# Designing a nanobody against a PIN domain-containing protein

The target is a PIN domain-containing protein, and the sequence used here may cover just one of its domains. The site lies mostly on beta strands, where hydrophobic side chains sit among polar ones, with acidic residues on a neighbouring loop and helix.

Target sequence: MKLDISYKPNYFLYAQLIIRHIENYVSKHPDAENAIFDLRDIYELFRQDKASSTTNLDGILNIADEYKVETLNGDKKLISKYAINVADNSLLIDFDPDALQAIKAGKKIIVPDATITE

Starting nanobody sequence: QVQLQESGGGLVQPGGSLRLSCAASGFTFDGAFVSWVRQAPGEGREWVSSIWGRGGTTYYADSVKGRFTIARDNVKNTLYLLMDSLKSDDTAVYYCARYDFDVKTYSWGQGTQVTVSS

Here is the predicted structure of the unmutated complex.
Amino acid sequence: MKLDISYKPNYFLYAQLIIRHIENYVSKHPDAENAIFDLRDIYELFRQDKASSTTNLDGILNIADEYKVETLNGDKKLISKYAINVADNSLLIDFDPDALQAIKAGKKIIVPDATITE
Amino acid sequence: QVQLQESGGGLVQPGGSLRLSCAASGFTFDGAFVSWVRQAPGEGREWVSSIWGRGGTTYYADSVKGRFTIARDNVKNTLYLLMDSLKSDDTAVYYCARYDFDVKTYSWGQGTQVTVSS
Repeated sequence: MKLDISYKPNYFLYAQLIIRHIENYVSKHPDAENAIFDLRDIYELFRQDKASSTTNLDGILNIADEYKVETLNGDKKLISKYAINVADNSLLIDFDPDALQAIKAGKKIIVPDATITE
Repeated sequence: QVQLQESGGGLVQPGGSLRLSCAASGFTFDGAFVSWVRQAPGEGREWVSSIWGRGGTTYYADSVKGRFTIARDNVKNTLYLLMDSLKSDDTAVYYCARYDFDVKTYSWGQGTQVTVSS
């Protein structure tokens, strides 16, 4: 009997792909305080077609929401808030300004422990 | 209670200009995610433009980029849409909308009619 253990590791991989996408975005847009991503571009990171995908983006974002950066004001979540805007087919992400400043100063993103995401 | 009231619509000739206003109340306007969305007769709603964040980052649909300008006045709690080089395809009811991150949905105004006709 194979338990559904692979389901959770896949979501961690997909969350990491979103985080890498965010890193690329803030590197190219140093003044950004937020981002609007097309959902088709997000599912393309997973190598999936959005229209036919069964991947639960809410679950992946719950994991991505736990990524942090060490800042002068303590560890801060990189994503301050987010929303999946179905009407506009977009992902809205507001960044923590202290986390952004810390990334620009060379601080690394802290990956959450897989056993904690439950 | 969120209230959004659009004004400034009317009849204009192709190539003309128009300024729409949206008076907002019932939420913290500074930094809010606020948008213009339009609906032509017999069509679905089409997102036009948004402004978001304390820095006022602006976003535009490709169909209006370079012709329309979104702006806001955080003292008067008013959102604007400056429309230039109007075409017949811009004929629609224009709605002001605010995205509420807590309930994950839009609040809508009543709309203002823009008609571009020779």

Residues are numbered sequentially along each chain, without an antibody numbering scheme. All structures and binding outcomes here are computed predictions, not measurements. Each variant makes replacements in the binder and is compared with the baseline, the best design so far. The binder's variable loops are called CDR1, CDR2 and CDR3.

Variant 1. What happens when Y106E puts a glutamate in place of a CDR3 tyrosine? Prediction: the replacement is expected to hurt. Tyr106 lies against the target's Asn85 and hydrogen-bonds to it and to Asp88, whereas the variant has no reliable bound structure. Losing the ring and bringing a negative charge near Asp88 may both be costly in this baseline.

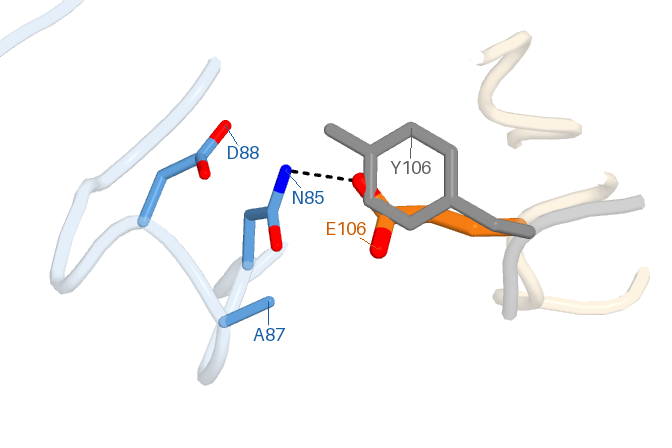
Y106E is shown near the target's Asn85, Ala87 and Asp88, with the old side chain gray, the new one orange and target residues blue. The close-ups each come from a single predicted structure, whose polar contacts are dashed; the description keeps to bonds found in a majority of the models.

Variant 2. How does the binder fare with G53N in CDR2 and Y106F in CDR3? Prediction: it is expected to be a weaker binder. Gly53 only grazes the target's Glu33 and Asn34, and phenylalanine lacks the hydroxyl that lets Tyr106 bond to Asn85 and Asp88. The variant cannot be placed with confidence, and either replacement could be responsible.

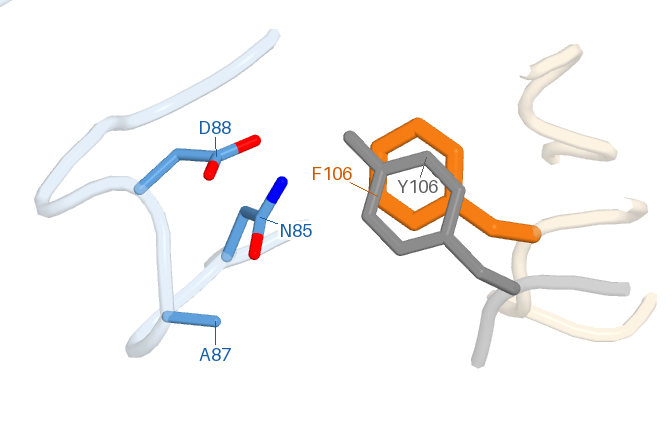
Y106F appears beside the target's Asn85, Ala87 and Asp88.

Variant 3. What about G56L in CDR2 together with F101S in CDR3? Prediction: the pair is expected to hurt. Gly56 makes only slight contact with the target's Glu33, while Phe101 rests on Lys81, Tyr82, Ala83 and Leu92. A small, polar serine probably cannot cover that patch, although the variant's placement is uncertain and the leucine may also contribute.

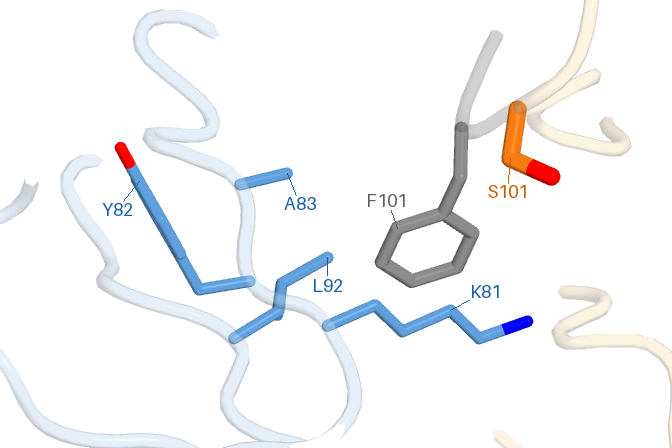
F101S is overlaid on the earlier design's pose, with the target's Lys81, Tyr82, Ala83 and Leu92.

Variant 4. Does combining R54D in CDR2 with F101Y help or hurt? Prediction: weaker binding is expected. Arg54 brushes the target's Glu33, so an aspartate there might be repelled. Tyrosine at 101 keeps the ring but adds a hydroxyl near the target's nonpolar Ala83 and Leu92. No dependable complex emerges, and the two effects cannot be separated.

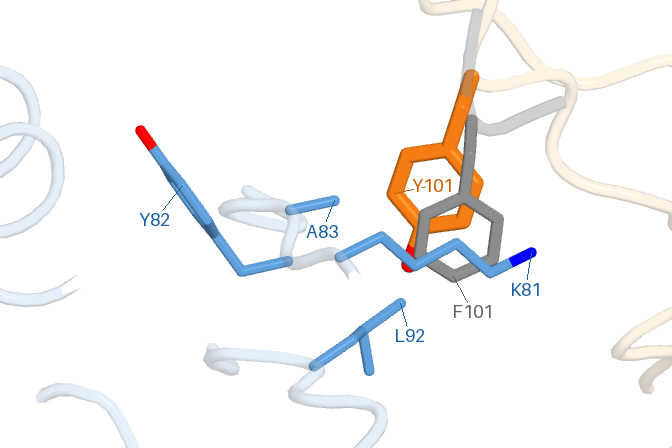
F101Y is laid onto the earlier design's pose beside the target's Lys81, Tyr82, Ala83 and Leu92.

Variant 5. What does a positive charge do in CDR3, with Y106K? Prediction: it is expected to hurt. Lysine could in principle pair with the target's Asp88, but there is no trustworthy structure to support that idea. In this baseline, it apparently fails to make up for the tyrosine's contacts with Asn85 and Asp88.

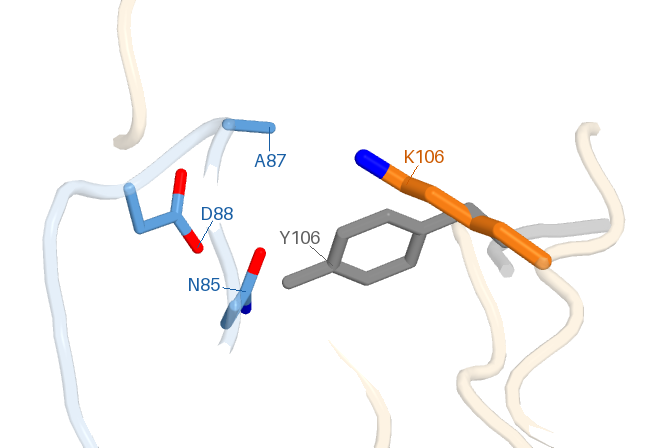
Y106K is superimposed on the earlier design's pose near the target's Asn85, Ala87 and Asp88.

Variant 6. What follows when Y99A trims a CDR3 side chain to a methyl group? Prediction: the variant is expected to be a weaker binder. Tyr99 sits against the target's Ala83 and Leu92, and without it the binding arrangement becomes uncertain. Alanine is probably too short to reach this hydrophobic surface.

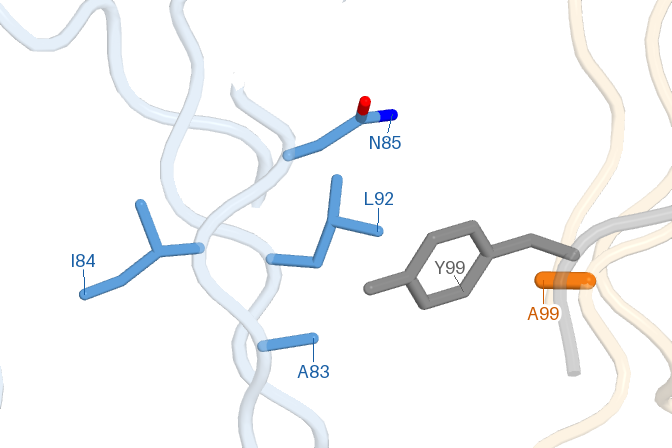
Y99A is overlaid on the earlier design's pose, with the target's Ala83, Ile84, Asn85 and Leu92.

Variant 7. How does F33L, an aromatic-to-aliphatic replacement in CDR1, turn out? Prediction: it is expected to help. The binder's Phe33 touches the target's Ile36 and Leu92, while Leu33 keeps only Leu92. Elsewhere, Arg54 gains a backbone hydrogen bond to the target's Glu33, and Phe101 and Tyr106 stop packing against the target's Tyr82 and Asn85, respectively. The smaller side chain may let CDR2 settle more closely, though the contacts alone do not explain the gain. F33L joins the baseline.

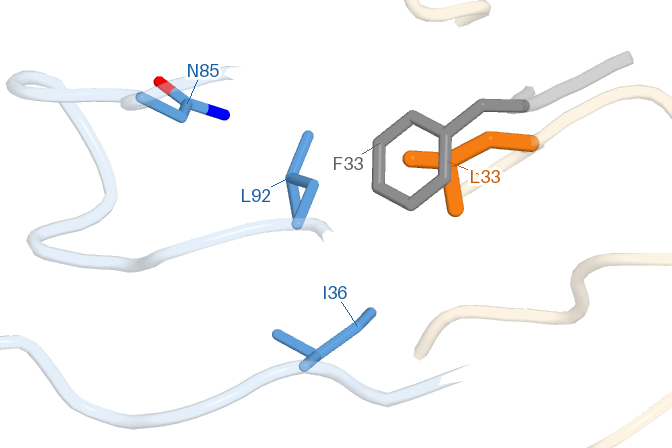
F33L is shown with the target's Ile36, Asn85 and Leu92.

Variant 8. What is the effect of T57S, which removes a methyl group in CDR2? Prediction: it is expected to hurt badly. Thr57 only skims the target's Ala32, Glu33 and Asn34, yet the serine variant cannot be positioned reliably. Such light contacts do not account for the loss; perhaps the branched threonine helps hold the loop's shape.

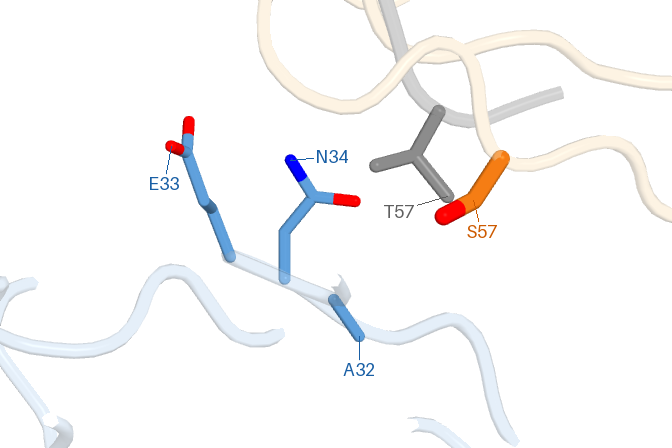
T57S appears next to the target's Ala32, Glu33 and Asn34.

Variant 9. What if Y59H in CDR2 accompanies F101Y in CDR3? Prediction: a much weaker binder is expected. Tyr59 hydrogen-bonds to the target's Asn34 side chain and to the backbone of Asn34 and Ala35, while lying against Ala35 and Ile36. The shorter histidine is unlikely to reproduce all of this. However, the complex is uncertain, and the new hydroxyl at 101 may share the blame.

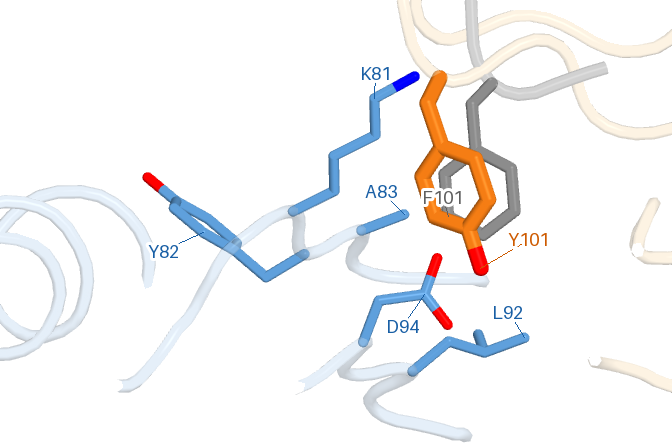
F101Y is shown among the target's Lys81, Tyr82, Ala83, Leu92 and Asp94.

Variant 10. What comes of adding a long, positive side chain to CDR2 with G55R? Prediction: binding is expected to stay about the same. Arg55 keeps glycine's backbone hydrogen bond to the target's Glu33, leans on that residue and bonds to the backbone of Asp31. Meanwhile, the binder's Tyr59 loses its bond to the target's Ala35 backbone, which may offset the additions. The baseline keeps Gly55.

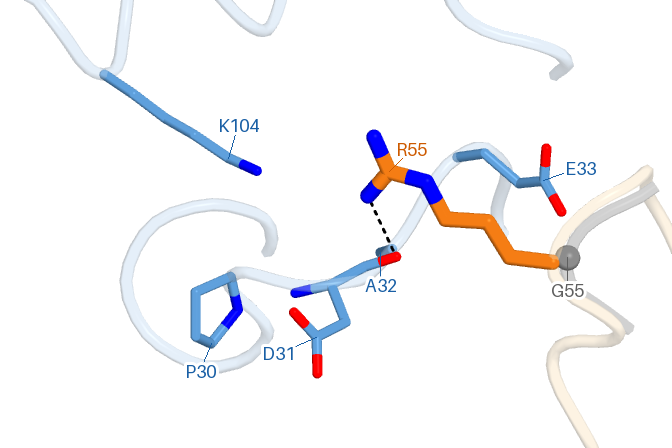
G55R is shown beside the target's Pro30, Asp31, Ala32 and Glu33.

Variant 11. And a positive side chain further along CDR2, with T57K? Prediction: this is expected to hurt. Lys57 makes only glancing contact with the target's Tyr25, His29, Ala32 and Asn34. The binder's Gly56 also loses a backbone hydrogen bond to the target's Glu33. Taken with the serine result, this suggests that threonine supports the local backbone geometry.

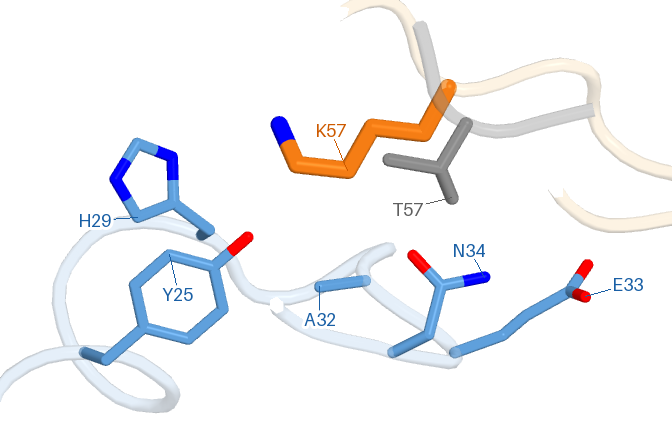
T57K appears with the target's Tyr25, His29, Ala32, Glu33 and Asn34.

Variant 12. How does G55H compare with the baseline? Prediction: little change in binding is expected. Like arginine, His55 keeps the backbone bond to the target's Glu33, rests against it and bonds to the Asp31 backbone. Framework Trp47 gains contact with the target's Asp88, but the binder's Gly56 and Tyr59 lose their bonds to Glu33 and Ala35, respectively. Gains and losses seem to cancel, and the replacement is not kept.

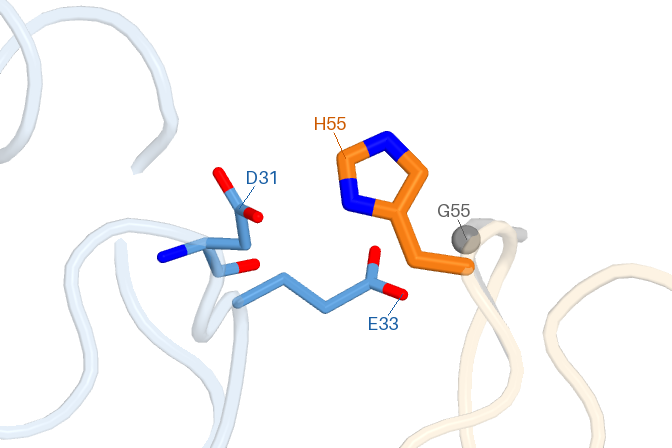
G55H is shown near the target's Asp31 and Glu33.

Variant 13. What do G55K in CDR2 and Y106E in CDR3 do together? Prediction: the variant is expected to be a stronger binder. Lys55 engages the target's Asp31 and Glu33 as histidine does, with the same shifts at the binder's Trp47, Gly56 and Tyr59. Glu106 keeps a hydrogen bond to the target's Asn85, but trades tyrosine's bond and packing with Asp88 for a close approach of like charges. These contacts do not readily explain the gain. Y106E alone is expected to hurt the starting design, so its effect may depend on Leu33 or Lys55. Both replacements enter the baseline, with neither credited separately.

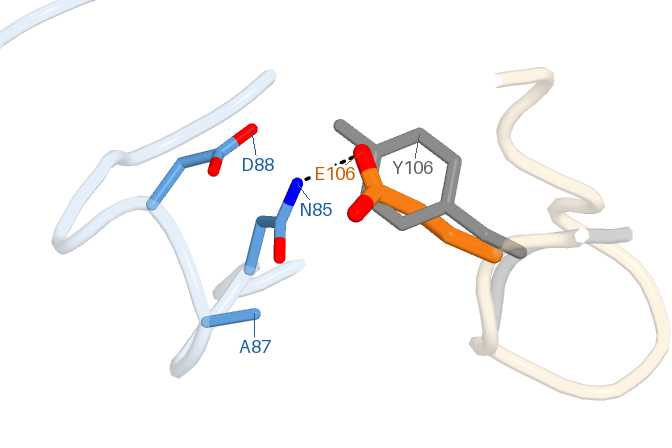
Y106E is drawn with the target's Asn85, Ala87 and Asp88.

Variant 14. Does it matter which positive residue occupies position 55, as K55R tests? Prediction: the swap is expected to make little difference. Arg55 retains the packing and backbone bond with the target's Glu33 but lacks lysine's bond to the Asp31 backbone. That bond therefore seems to count for little here, and the baseline is unchanged.

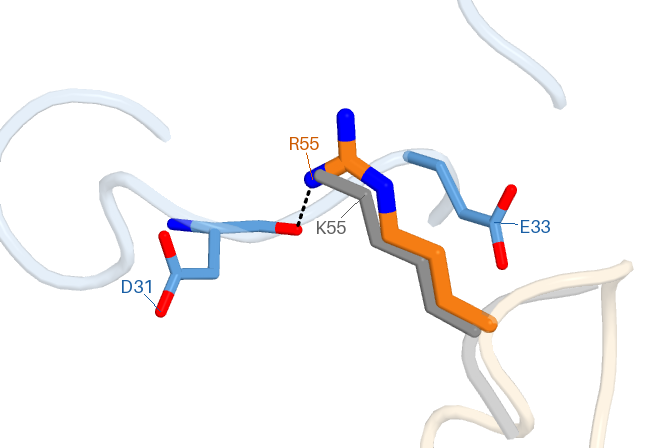
K55R appears beside the target's Asp31 and Glu33.

Variant 15. How does CDR3 respond to Y99L plus E106F? Prediction: the pair is expected to hurt greatly. Tyr99 presses against the target's Ala83, Asn85 and Leu92, whereas Leu99 scarcely reaches Ala83 and Leu92. Phe106 lies against Asn85 but gives up glutamate's hydrogen bond, and Phe101 regains contact with the target's Tyr82. Looser packing at 99 would fit the alanine result, though the lost bond at 106 may matter too.

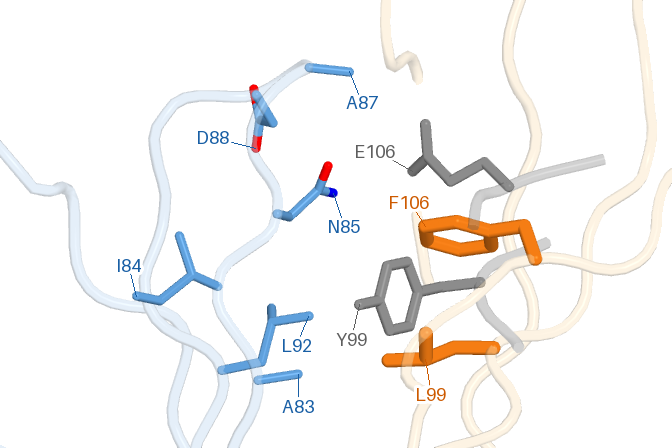
Y99L and E106F are shown with the target's Ala83, Asn85, Asp88 and Leu92.

Variant 16. What results from the neighbouring CDR2 replacements R54P and K55R? Prediction: together they are expected to help. Pro54 loses arginine's backbone hydrogen bond to the target's Glu33 and touches it only lightly. Arg55 matches lysine's contacts with Asp31 and Glu33, and Tyr59 recovers its bond to the target's Ala35 backbone. Since K55R alone changes little on this same baseline, proline is the likely source of the gain, perhaps by stiffening the loop. Both are carried forward.

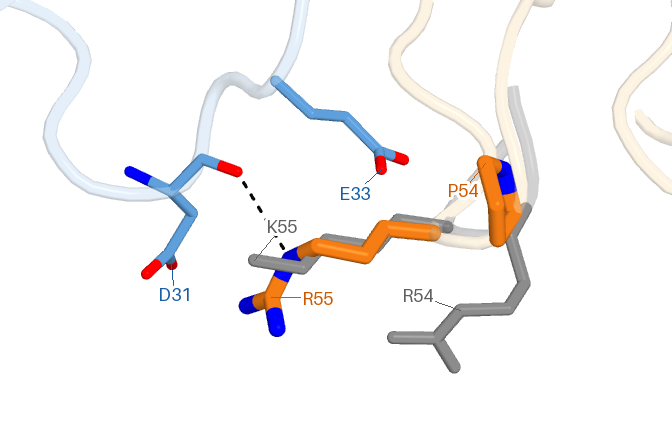
R54P and K55R are shown next to the target's Asp31 and Glu33.

Variant 17. Where do R55N and Y59M, both in CDR2, leave the design? Prediction: it is expected to be a far weaker binder. No convincing complex is found, leaving Arg55's contacts with the target's Asp31 and Glu33 without a known counterpart. Methionine has neither the ring nor the hydroxyl that Tyr59 uses along the target's Asn34, Ala35 and Ile36. Position 55 tolerates several residues, so suspicion falls on Y59M, but no variant isolates it.

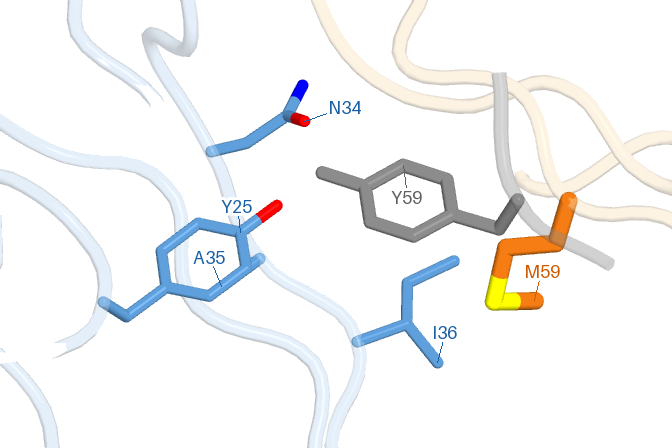
Y59M appears with the target's Tyr25, Asn34, Ala35 and Ile36.

Variant 18. What happens when W52R exchanges a CDR2 tryptophan for arginine? Prediction: the replacement is expected to hurt severely. Trp52 makes a backbone hydrogen bond to the target's Asn34 and spreads across Asn34, Ile36, Leu92, Ile93 and Asp94. The variant has no well-defined bound position. A flexible, charged chain is probably a poor substitute for a broad ring on this partly hydrophobic surface, even with Asp94 nearby.

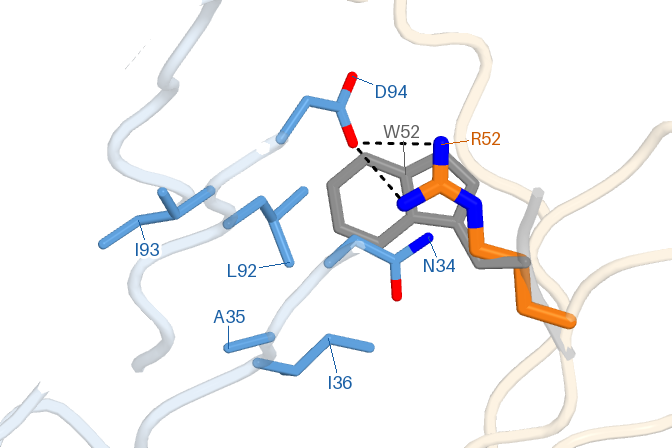
W52R is shown against the target's Asn34, Ile36, Leu92, Ile93 and Asp94.

Variant 19. What is the effect of Y99F, which removes a hydroxyl in CDR3? Prediction: a stronger binder is expected. Phe99 keeps tyrosine's packing against the target's Ala83, Asn85 and Leu92. The binder's Lys104 gains contact with Ala83, while Tyr59 loses its bond to the target's Ala35 backbone. The ring appears to be what counts, and dropping the hydroxyl may make it easier to bury. Y99F is kept.

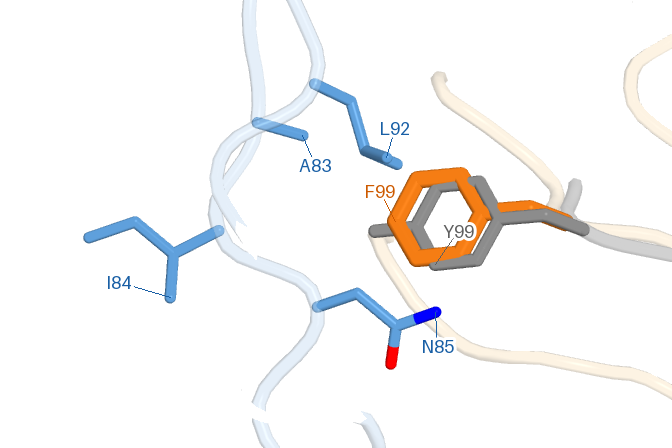
Y99F is drawn beside the target's Ala83, Ile84, Asn85 and Leu92.

The best design overall is variant 19, which carries F33L, R54P, G55R, Y99F and Y106E relative to the start. It is expected to be a much stronger binder than the starting nanobody, and its interface is predicted with confidence.

Final sequence: QVQLQESGGGLVQPGGSLRLSCAASGFTFDGALVSWVRQAPGEGREWVSSIWGPRGTTYYADSVKGRFTIARDNVKNTLYLLMDSLKSDDTAVYYCARFDFDVKTESWGQGTQVTVSS

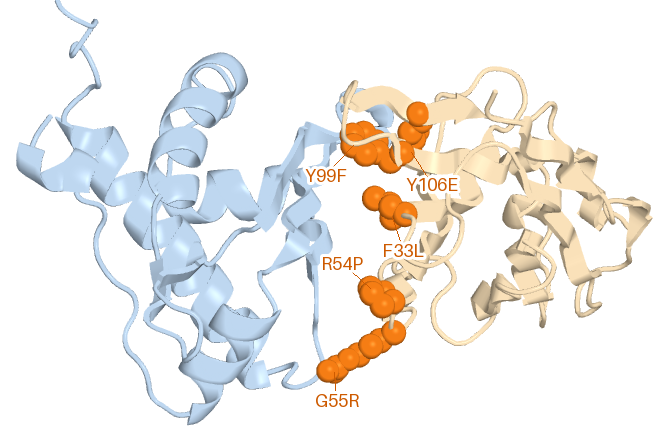
The whole final complex is shown with the target pale blue, the binder pale orange and the side chains that differ from the start as orange spheres.

For this target, the predictions favor aromatic side chains over the strand surface formed by its Ile36, Ala83 and Leu92. On the binder, that means a broad tryptophan at 52 and a ring at 99, preferably phenylalanine. They also support Tyr59, which hydrogen-bonds to the target's Asn34, and Phe101, which covers the target's Lys81, Ala83 and Leu92, although these two positions are only tested in paired replacements. At binder position 33, leucine is preferred to the bulkier phenylalanine.

Around that core, the predictions favor a CDR2 with Pro54 and Thr57, which in the final design respectively pack against and hydrogen-bond to the target's Glu33. Position 55 keeps its backbone bond to Glu33 whether it holds glycine, histidine, lysine or arginine. At the other edge, the binder's framework Trp47 rests on the target's Asp88, and Arg45 forms a salt bridge with it. Position 106 seems to suit a side chain that hydrogen-bonds to the target's Asn85, with glutamate acceptable only in some contexts.

The predictions argue against arginine at 52, alanine at 99, and serine or lysine at 57. Less directly, they discourage leucine at 99 and the replacements tried at 59 and 101. Added contacts at the rim do not by themselves improve predicted binding; the favored designs keep the aromatic core covered and CDR2 closely fitted along the target's Glu33 and Asn34.